# Fitting a nanobody to a charged and aromatic site on an endonuclease domain

The target, an endonuclease domain-containing protein from Alphaproteobacteria, poses a problem of mixed chemistry. At this site a strand carrying aromatic side chains lies among helices rich in acids and lysines. A binder has to cover the rings while compensating the nearby charged and polar groups for the water they lose.

Target sequence: MYEFAKAMRNDPTDAEYRLWYHLSNRQLLNHKFRRQHPIPPYIVDFCCIEKKIIIELDGGQHAEDGHAIYDKKRDEFLKNAGYDVIRFWNQEVMKNIDSVIETILYKLEHKY

Starting nanobody: QVQLVESGGGPVEAGGSLRLSCAASGRNIRNRSMAWFRQAPGKEREFLSVLSWITGSTSIADSVKGRFTMSRDPAKITVYLQMNGLKPEDTAVYYCAASRRVGLYGLDRPESYDDWGQGTQVTVSS

The predicted pose of the binder on its target:
Amino acid sequence: MYEFAKAMRNDPTDAEYRLWYHLSNRQLLNHKFRRQHPIPPYIVDFCCIEKKIIIELDGGQHAEDGHAIYDKKRDEFLKNAGYDVIRFWNQEVMKNIDSVIETILYKLEHKY
Amino acid sequence: QVQLVESGGGPVEAGGSLRLSCAASGRNIRNRSMAWFRQAPGKEREFLSVLSWITGSTSIADSVKGRFTMSRDPAKITVYLQMNGLKPEDTAVYYCAASRRVGLYGLDRPESYDDWGQGTQVTVSS
């Protein structure tokens, strides 16, 4: 568990790399996404600053009670700072990337 | 702080139909997936259906495929479970649940859901 979590933090996951391939270079409606973007005290997986959209990718351990409490506090902070936080399981990205992209496009077009 | 309130349960004759409702409120509710589960006496909670709030896409468990459908009303912030061809074995408490994740994959386990309603009883007489 600890070694897996450490590896996820230091190296891009397959899911993070797969999603970044679609987000980078303003590919989605000419919006700039940033990877591993600091919003202190947190660092978020992906952020579109212009639209105030944050995308987070979660592994299976995020279902544990301790992670759920931490994620709730993190999400509340980011929401209070004006960000719209969208979370996906890693497996949704790996198994259903087209749906993930469709979801993000929907938010980019309807974020008002 | 998501609140989920189920309604529409009750007694029904075998072969009948019911539509369950789950009124949802709270922060970030529209960035979630919503699900229906049920729990019969002495059994574990059983996954029935999941809906991505953002896209409206759904997935349904094989055990009820063809009889149950899930839908949403964005204006009322409500999801529904339409249940047709009800059988006595459908008797259970039906629960609405919400996940902090969106999508359909990997959301067939109760542990994937952060918020739960109190449930509504469905009793199907033979």

All structures and binding changes here are computed predictions, and none is measured. Residues are numbered sequentially along each chain, without an antibody numbering scheme.

In the starting model, the nanobody's CDR3 pairs its V102 backbone with that of target R87 and spreads over target F88, W89 and E92. CDR1 reaches target K79, D84 and V85, while CDR2 rests on the helix bearing target T103, Y106 and K107. Each variant is made from, and compared with, the current lead, initially this design.

## R101Y

Changing CDR3 residue R101 to tyrosine gives a predicted gain. The arginine lies against target D58, R87, F88 and W89, forms salt bridges with D58 and D71, and hydrogen-bonds to the H62 backbone. Tyrosine keeps the packing and trades those polar links for a hydrogen bond to D58. In CDR1, N28 and N31 also settle against target K79 and I86, respectively.

A neutral ring plausibly suits a spot lined by both aromatics and an arginine better than a positive charge does. R101Y is carried forward.

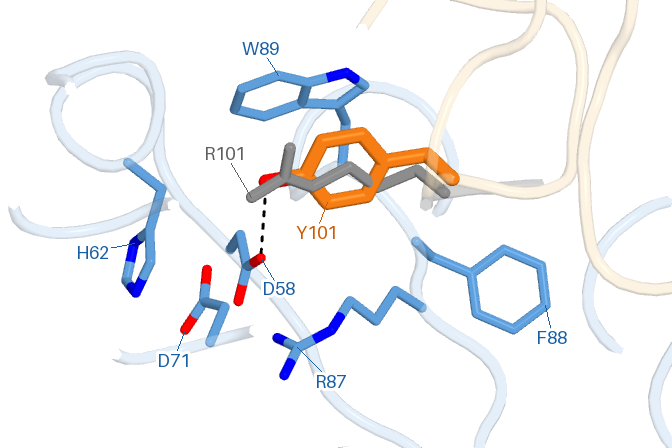
R101Y beside target D58, R87, F88 and W89, with the old side chain gray, the new one orange and target residues blue. In every panel, a dashed line is a polar contact in that particular model; the text follows the consensus of the predictions, so the two can differ.

## Y101P

Proline at the same position is strongly disfavored by the calculation. The model cannot place this variant reliably, so there are no new contacts to inspect. Proline probably cannot replace the tyrosine's reach to target D58, R87, F88 and W89, and it constrains the loop right beside the backbone pairing made by binder V102.

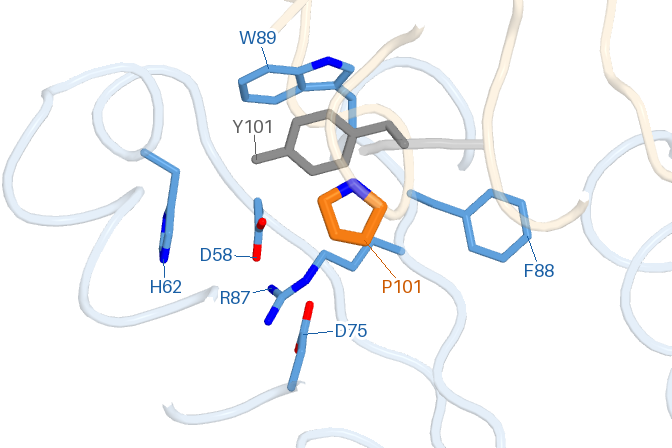
Y101P laid onto the current lead's pose, with target D58, R87, F88 and W89.

## N28Y

N28Y, in CDR1, leaves computed binding about where it was. Asparagine and tyrosine both rest against target K79, so the larger ring finds no new partner, while binder T55 loses its contact with target T103. The current lead keeps N28.

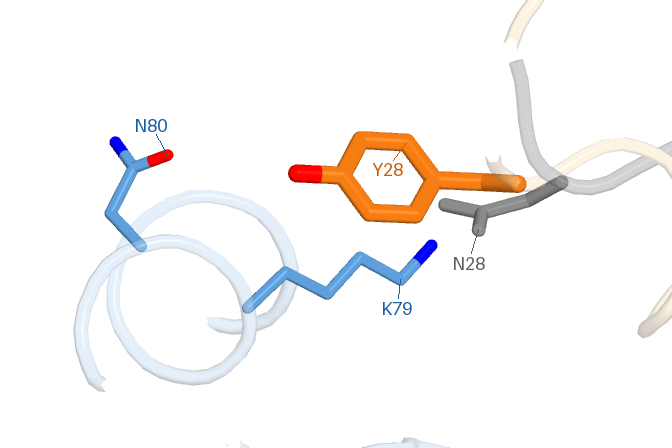
N28Y near target K79 and N80.

## Y105F

The calculation is indifferent to Y105F in CDR3. Phenylalanine covers target Q91, E92 and K95 as tyrosine does, and the backbone hydrogen bond to E92 survives. The hydroxyl appears dispensable, but the change is not adopted.

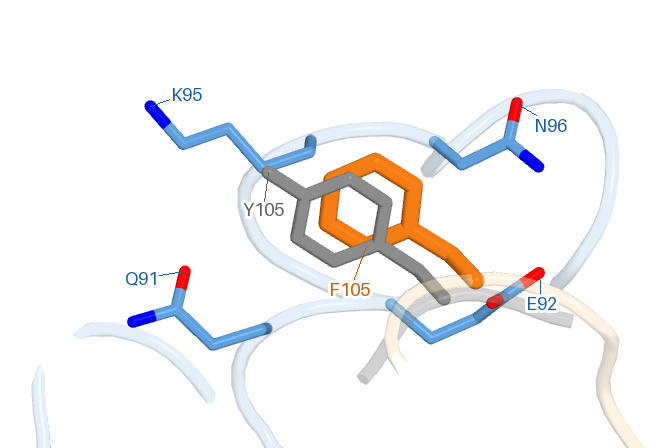
Y105F alongside target Q91, E92, K95 and N96.

## G103R

Putting arginine in place of CDR3 residue G103 brings a large predicted loss. The glycine only grazes target E92, and the variant has no dependable docked structure. A residue with so little contact need not have free space around it. This one sits between binder V102 and L104, both bonded to the target through their backbones, and a long side chain may disrupt that arrangement.

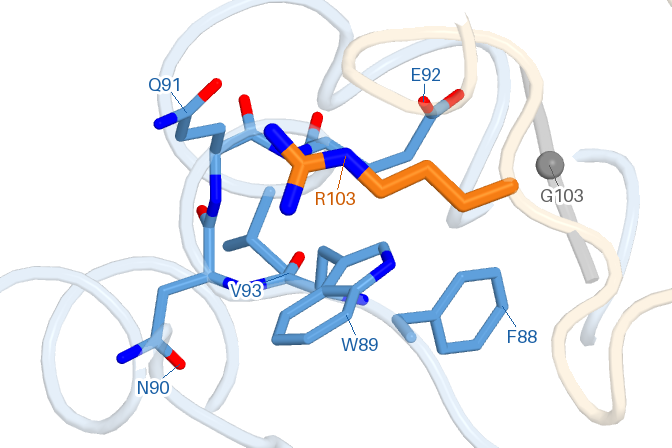
G103R superimposed on the current lead's pose, near target F88, W89 and E92.

## Y101E

With Y101E, computed binding goes down sharply. No trustworthy pose emerges, leaving only a chemical inference: glutamate removes the ring that lies against target F88 and W89 and would bring a negative charge toward D58, the tyrosine's hydrogen-bond partner. Any attraction to target R87 seems insufficient to compensate.

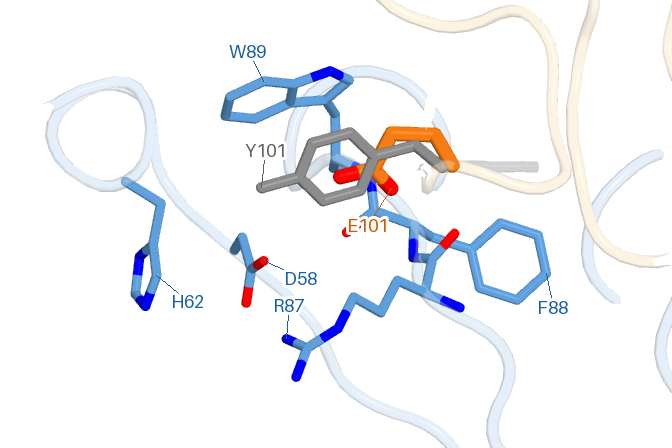
Y101E overlaid on the current lead's pose, among target D58, R87, F88 and W89.

## S57R

S57R, in CDR2, is favored by the calculation. Serine has no consistent contact with the target, whereas arginine reaches E102 on the target helix, lying against it and forming a salt bridge. The benefit likely comes from having both the length and the charge to engage this acid without displacing other contacts. The current lead becomes S57R/R101Y.

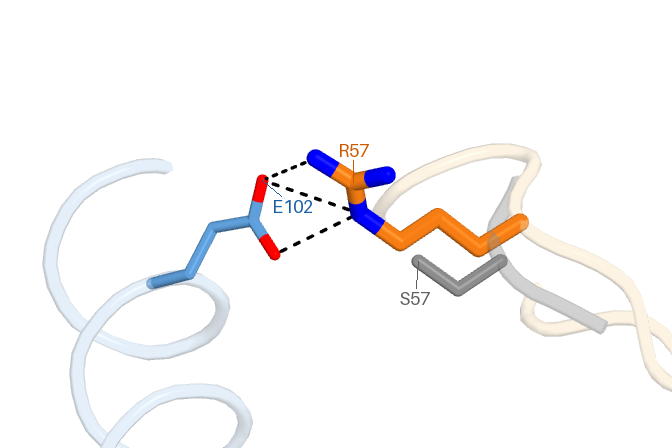
S57R and target E102.

## Y101R

Restoring arginine with Y101R produces a predicted loss. It lies against the same target residues as tyrosine and forms a salt bridge with D58, but puts its charge close to target R87. Neighboring binder R100 switches its salt bridge from target D71 to D75 and loses its packing on R87, while its charge comes near that residue too. Crowding of positive charges may explain the cost, and Y101 stays.

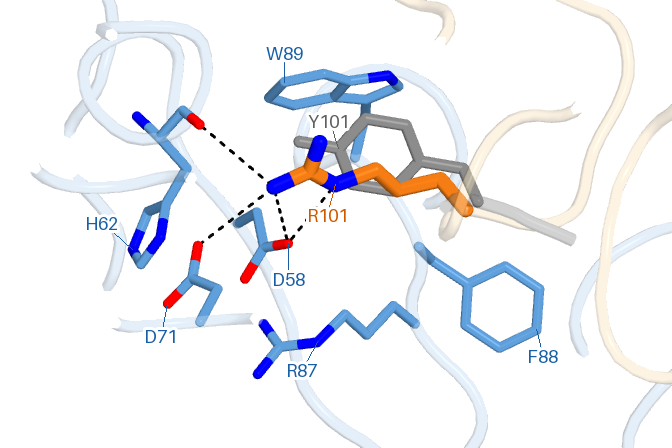
Y101R with target D58, D71, R87, F88 and W89.

## N28Y with R57 present

Tried on the current lead, N28Y again makes no appreciable difference to predicted binding. Either side chain leans on target K79, and the rest of the interface is unchanged. This contact seems undemanding about size or aromaticity, and N28 is retained.

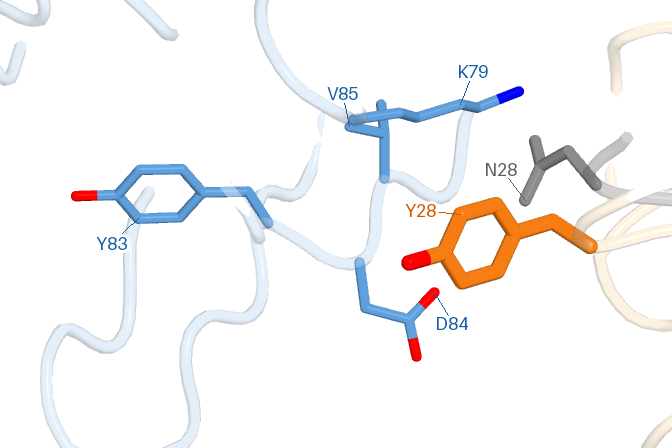
N28Y with target K79, Y83, D84 and V85.

## G103T

Computed binding falls when binder G103 becomes threonine. Where glycine hardly meets the target, threonine contacts F88 and E92 and hydrogen-bonds to E92. However, the backbone of binder L104 loses its own bond to E92, and binder N31 loses its bond to target D84 and its packing on I86. The new contacts appear to come at the expense of better ones, so glycine stays.

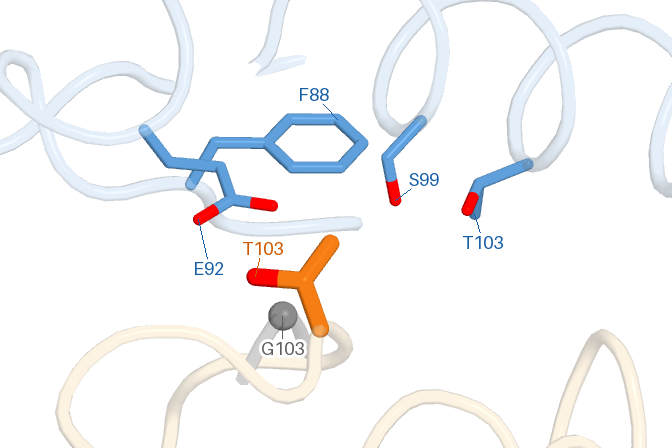
Binder G103T near target F88, E92, S99 and T103.

## S52I

Computed binding goes up with S52I in CDR2. Serine makes no stable contact, and isoleucine only brushes target E92, S99 and T103. Meanwhile, binder R27 loses its hydrogen bond to target N80, and binder N31 and V102 lose their packing on target I86 and T103, respectively.

These contacts do not explain the gain, though the larger nonpolar side chain might help support the binding loops. The current lead is now S52I/S57R/R101Y.

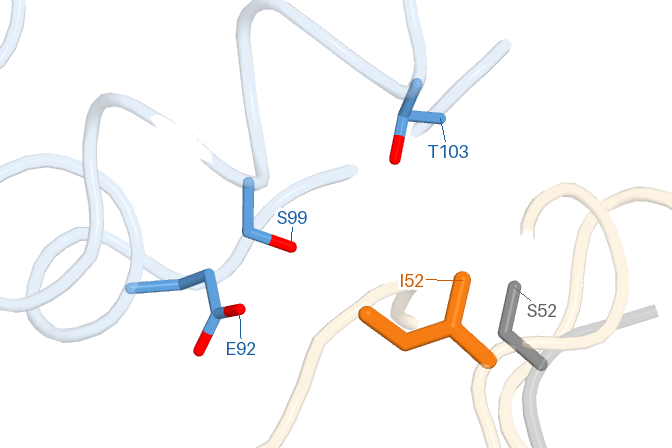
S52I facing target E92, S99 and T103.

## Y105S

Shrinking binder Y105 to serine is roughly neutral in the calculation. Serine gives up packing on target K95 and N96 but stays against Q91 and E92, keeps the backbone bond to E92, and adds hydrogen bonds to E92 and N96. Polar contacts may offset the lost surface, or the backbone bond may simply matter more than the side chain. The current lead retains tyrosine.

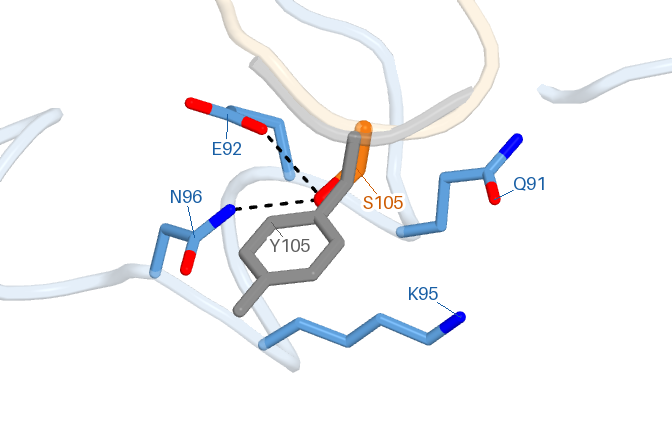
Y105S beside target Q91, E92, K95 and N96.

## Y101R with I52 present

The reversion Y101R is disfavored in this background too. Arginine forms salt bridges with target D58 and D71 and keeps the packing on R87 and W89, but loses the tyrosine's packing on D58 and F88. Binder R100 gains a salt bridge to target D75 and again comes off R87.

The current lead's tyrosine shows no hydrogen bond to D58 in this model, yet is still preferred and kept. That suggests the fit of its neutral ring matters more than that bond.

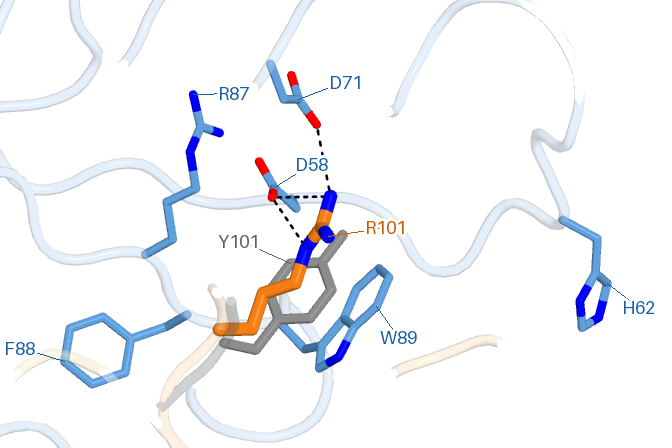
Y101R among target D58, H62, D71, R87, F88 and W89.

## G103P

A large predicted loss follows from G103P. The glycine's faint contact with target E92 cannot account for it, and the variant yields no reliable pose. Proline adds bulk, removes the backbone NH and restricts the backbone angles, any of which could keep CDR3 from lying along the target strand.

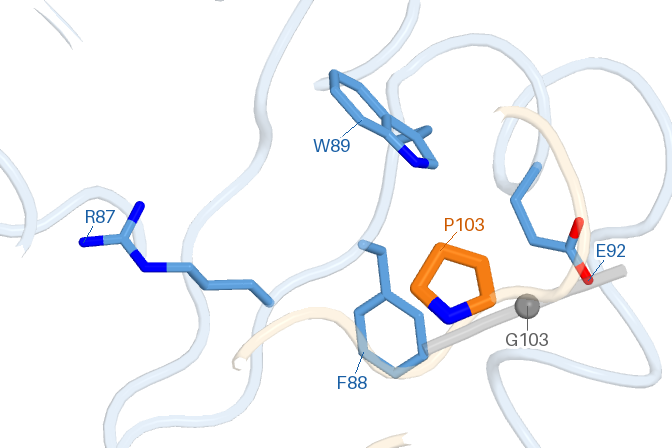
G103P with target R87, F88, W89 and E92.

## R30D

Reversing a CDR1 charge with R30D yields a predicted gain. Arginine rests against target Y112, whereas aspartate leaves that ring and forms a salt bridge with target K107. Binder T55 loses contact with target T103 and Y106 along the way. Pairing an acid with the lysine is apparently worth more than the packing given up, and D30 joins the current lead.

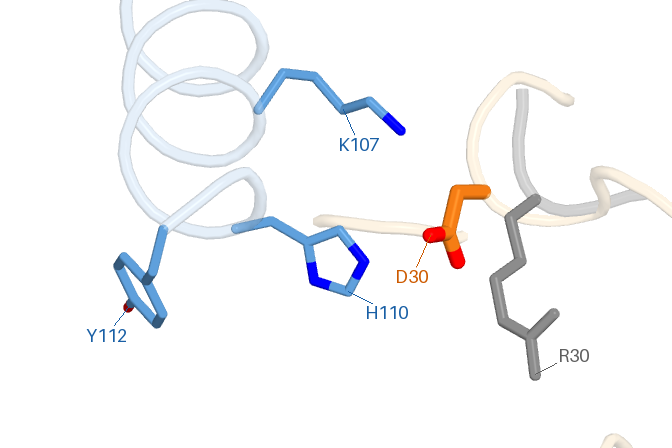
R30D near target K107, H110 and Y112.

## L104Y

Computed binding holds steady with L104Y in CDR3. Both residues engage target E92 through the backbone, which may be why the side chain matters little. Other contacts shuffle: for example, binder T55 regains target Y106, while binder L107 slips off target W89. Leucine is kept.

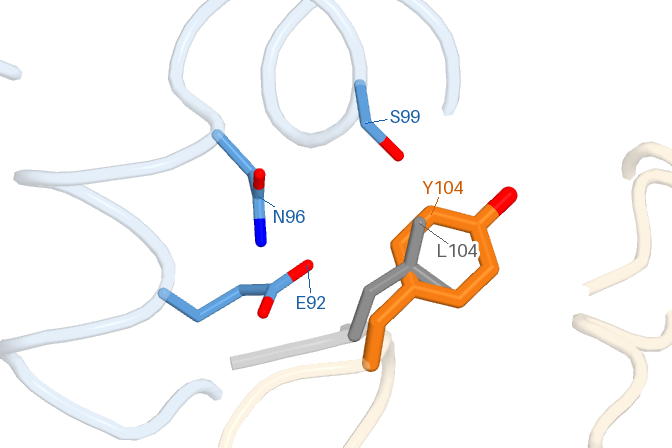
L104Y beside target E92, N96 and S99.

## R109K

The conservative CDR3 change R109K is neither favored nor disfavored by the calculation. Arginine just skims target G60, and lysine has no persistent partner, as one might expect at the margin of an interface. The current lead is unchanged.

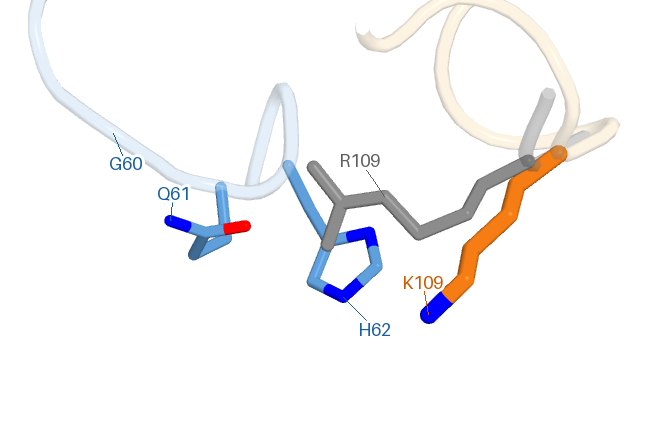
R109K with target G60, Q61 and H62.

## G103N

G103N registers as a predicted loss. In place of glycine's glancing contact, asparagine lies against target W89 and E92 and hydrogen-bonds to the W89 backbone. Binder L107 and Y105, however, lose their packing on W89 and E92, respectively. As with threonine, a side chain here seems to compete with its own neighbors for the target, and the change is dropped.

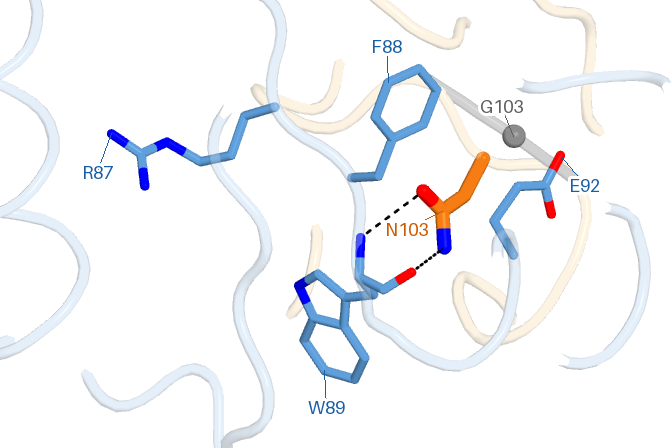
G103N alongside target R87, F88, W89 and E92.

## R30D/S52I/S57R/R101Y

The best design overall carries R30D/S52I/S57R/R101Y. It shows a large predicted gain over the starting nanobody, and its interface is modelled with confidence.

Final sequence: QVQLVESGGGPVEAGGSLRLSCAASGRNIDNRSMAWFRQAPGKEREFLSVLIWITGRTSIADSVKGRFTMSRDPAKITVYLQMNGLKPEDTAVYYCAASRYVGLYGLDRPESYDDWGQGTQVTVSS

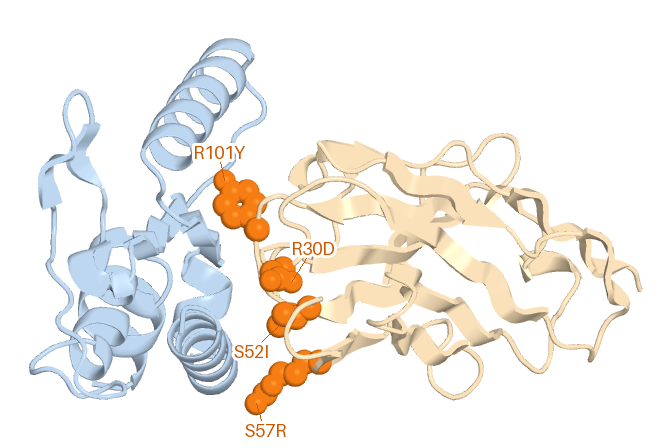
The final complex, with the target pale blue, the binder pale orange and the side chains that differ from the start as orange spheres.

## What this target wants from a binder

The predictions favor a CDR3 held by its backbone, with binder V102 bonded to target R87, L104 and Y105 to E92, and G106 to W89. Within that loop they prefer tyrosine at 101, set against target D58, R87, F88 and W89, and glycine at 103, probably for its small size or backbone freedom. Binder R100 pairs with target D71, and binder L107 covers W89, though neither is tested by a change.

Around this core, the calculation rewards complementary charges: aspartate at binder position 30 for target K107, and arginine at 57 for target E102. It also prefers isoleucine to serine at 52, for reasons the contacts leave open. Binder N31 and I54, also untested, supply hydrogen bonds and helix packing, respectively. Binder positions 28, 104, 105 and 109 tolerate the substitutions tried without a predicted benefit.

The predictions argue against arginine at binder position 101, and much more strongly against glutamate or proline there. They also disfavor every replacement tried for G103, most severely arginine and proline, but even those that add a hydrogen bond to the target.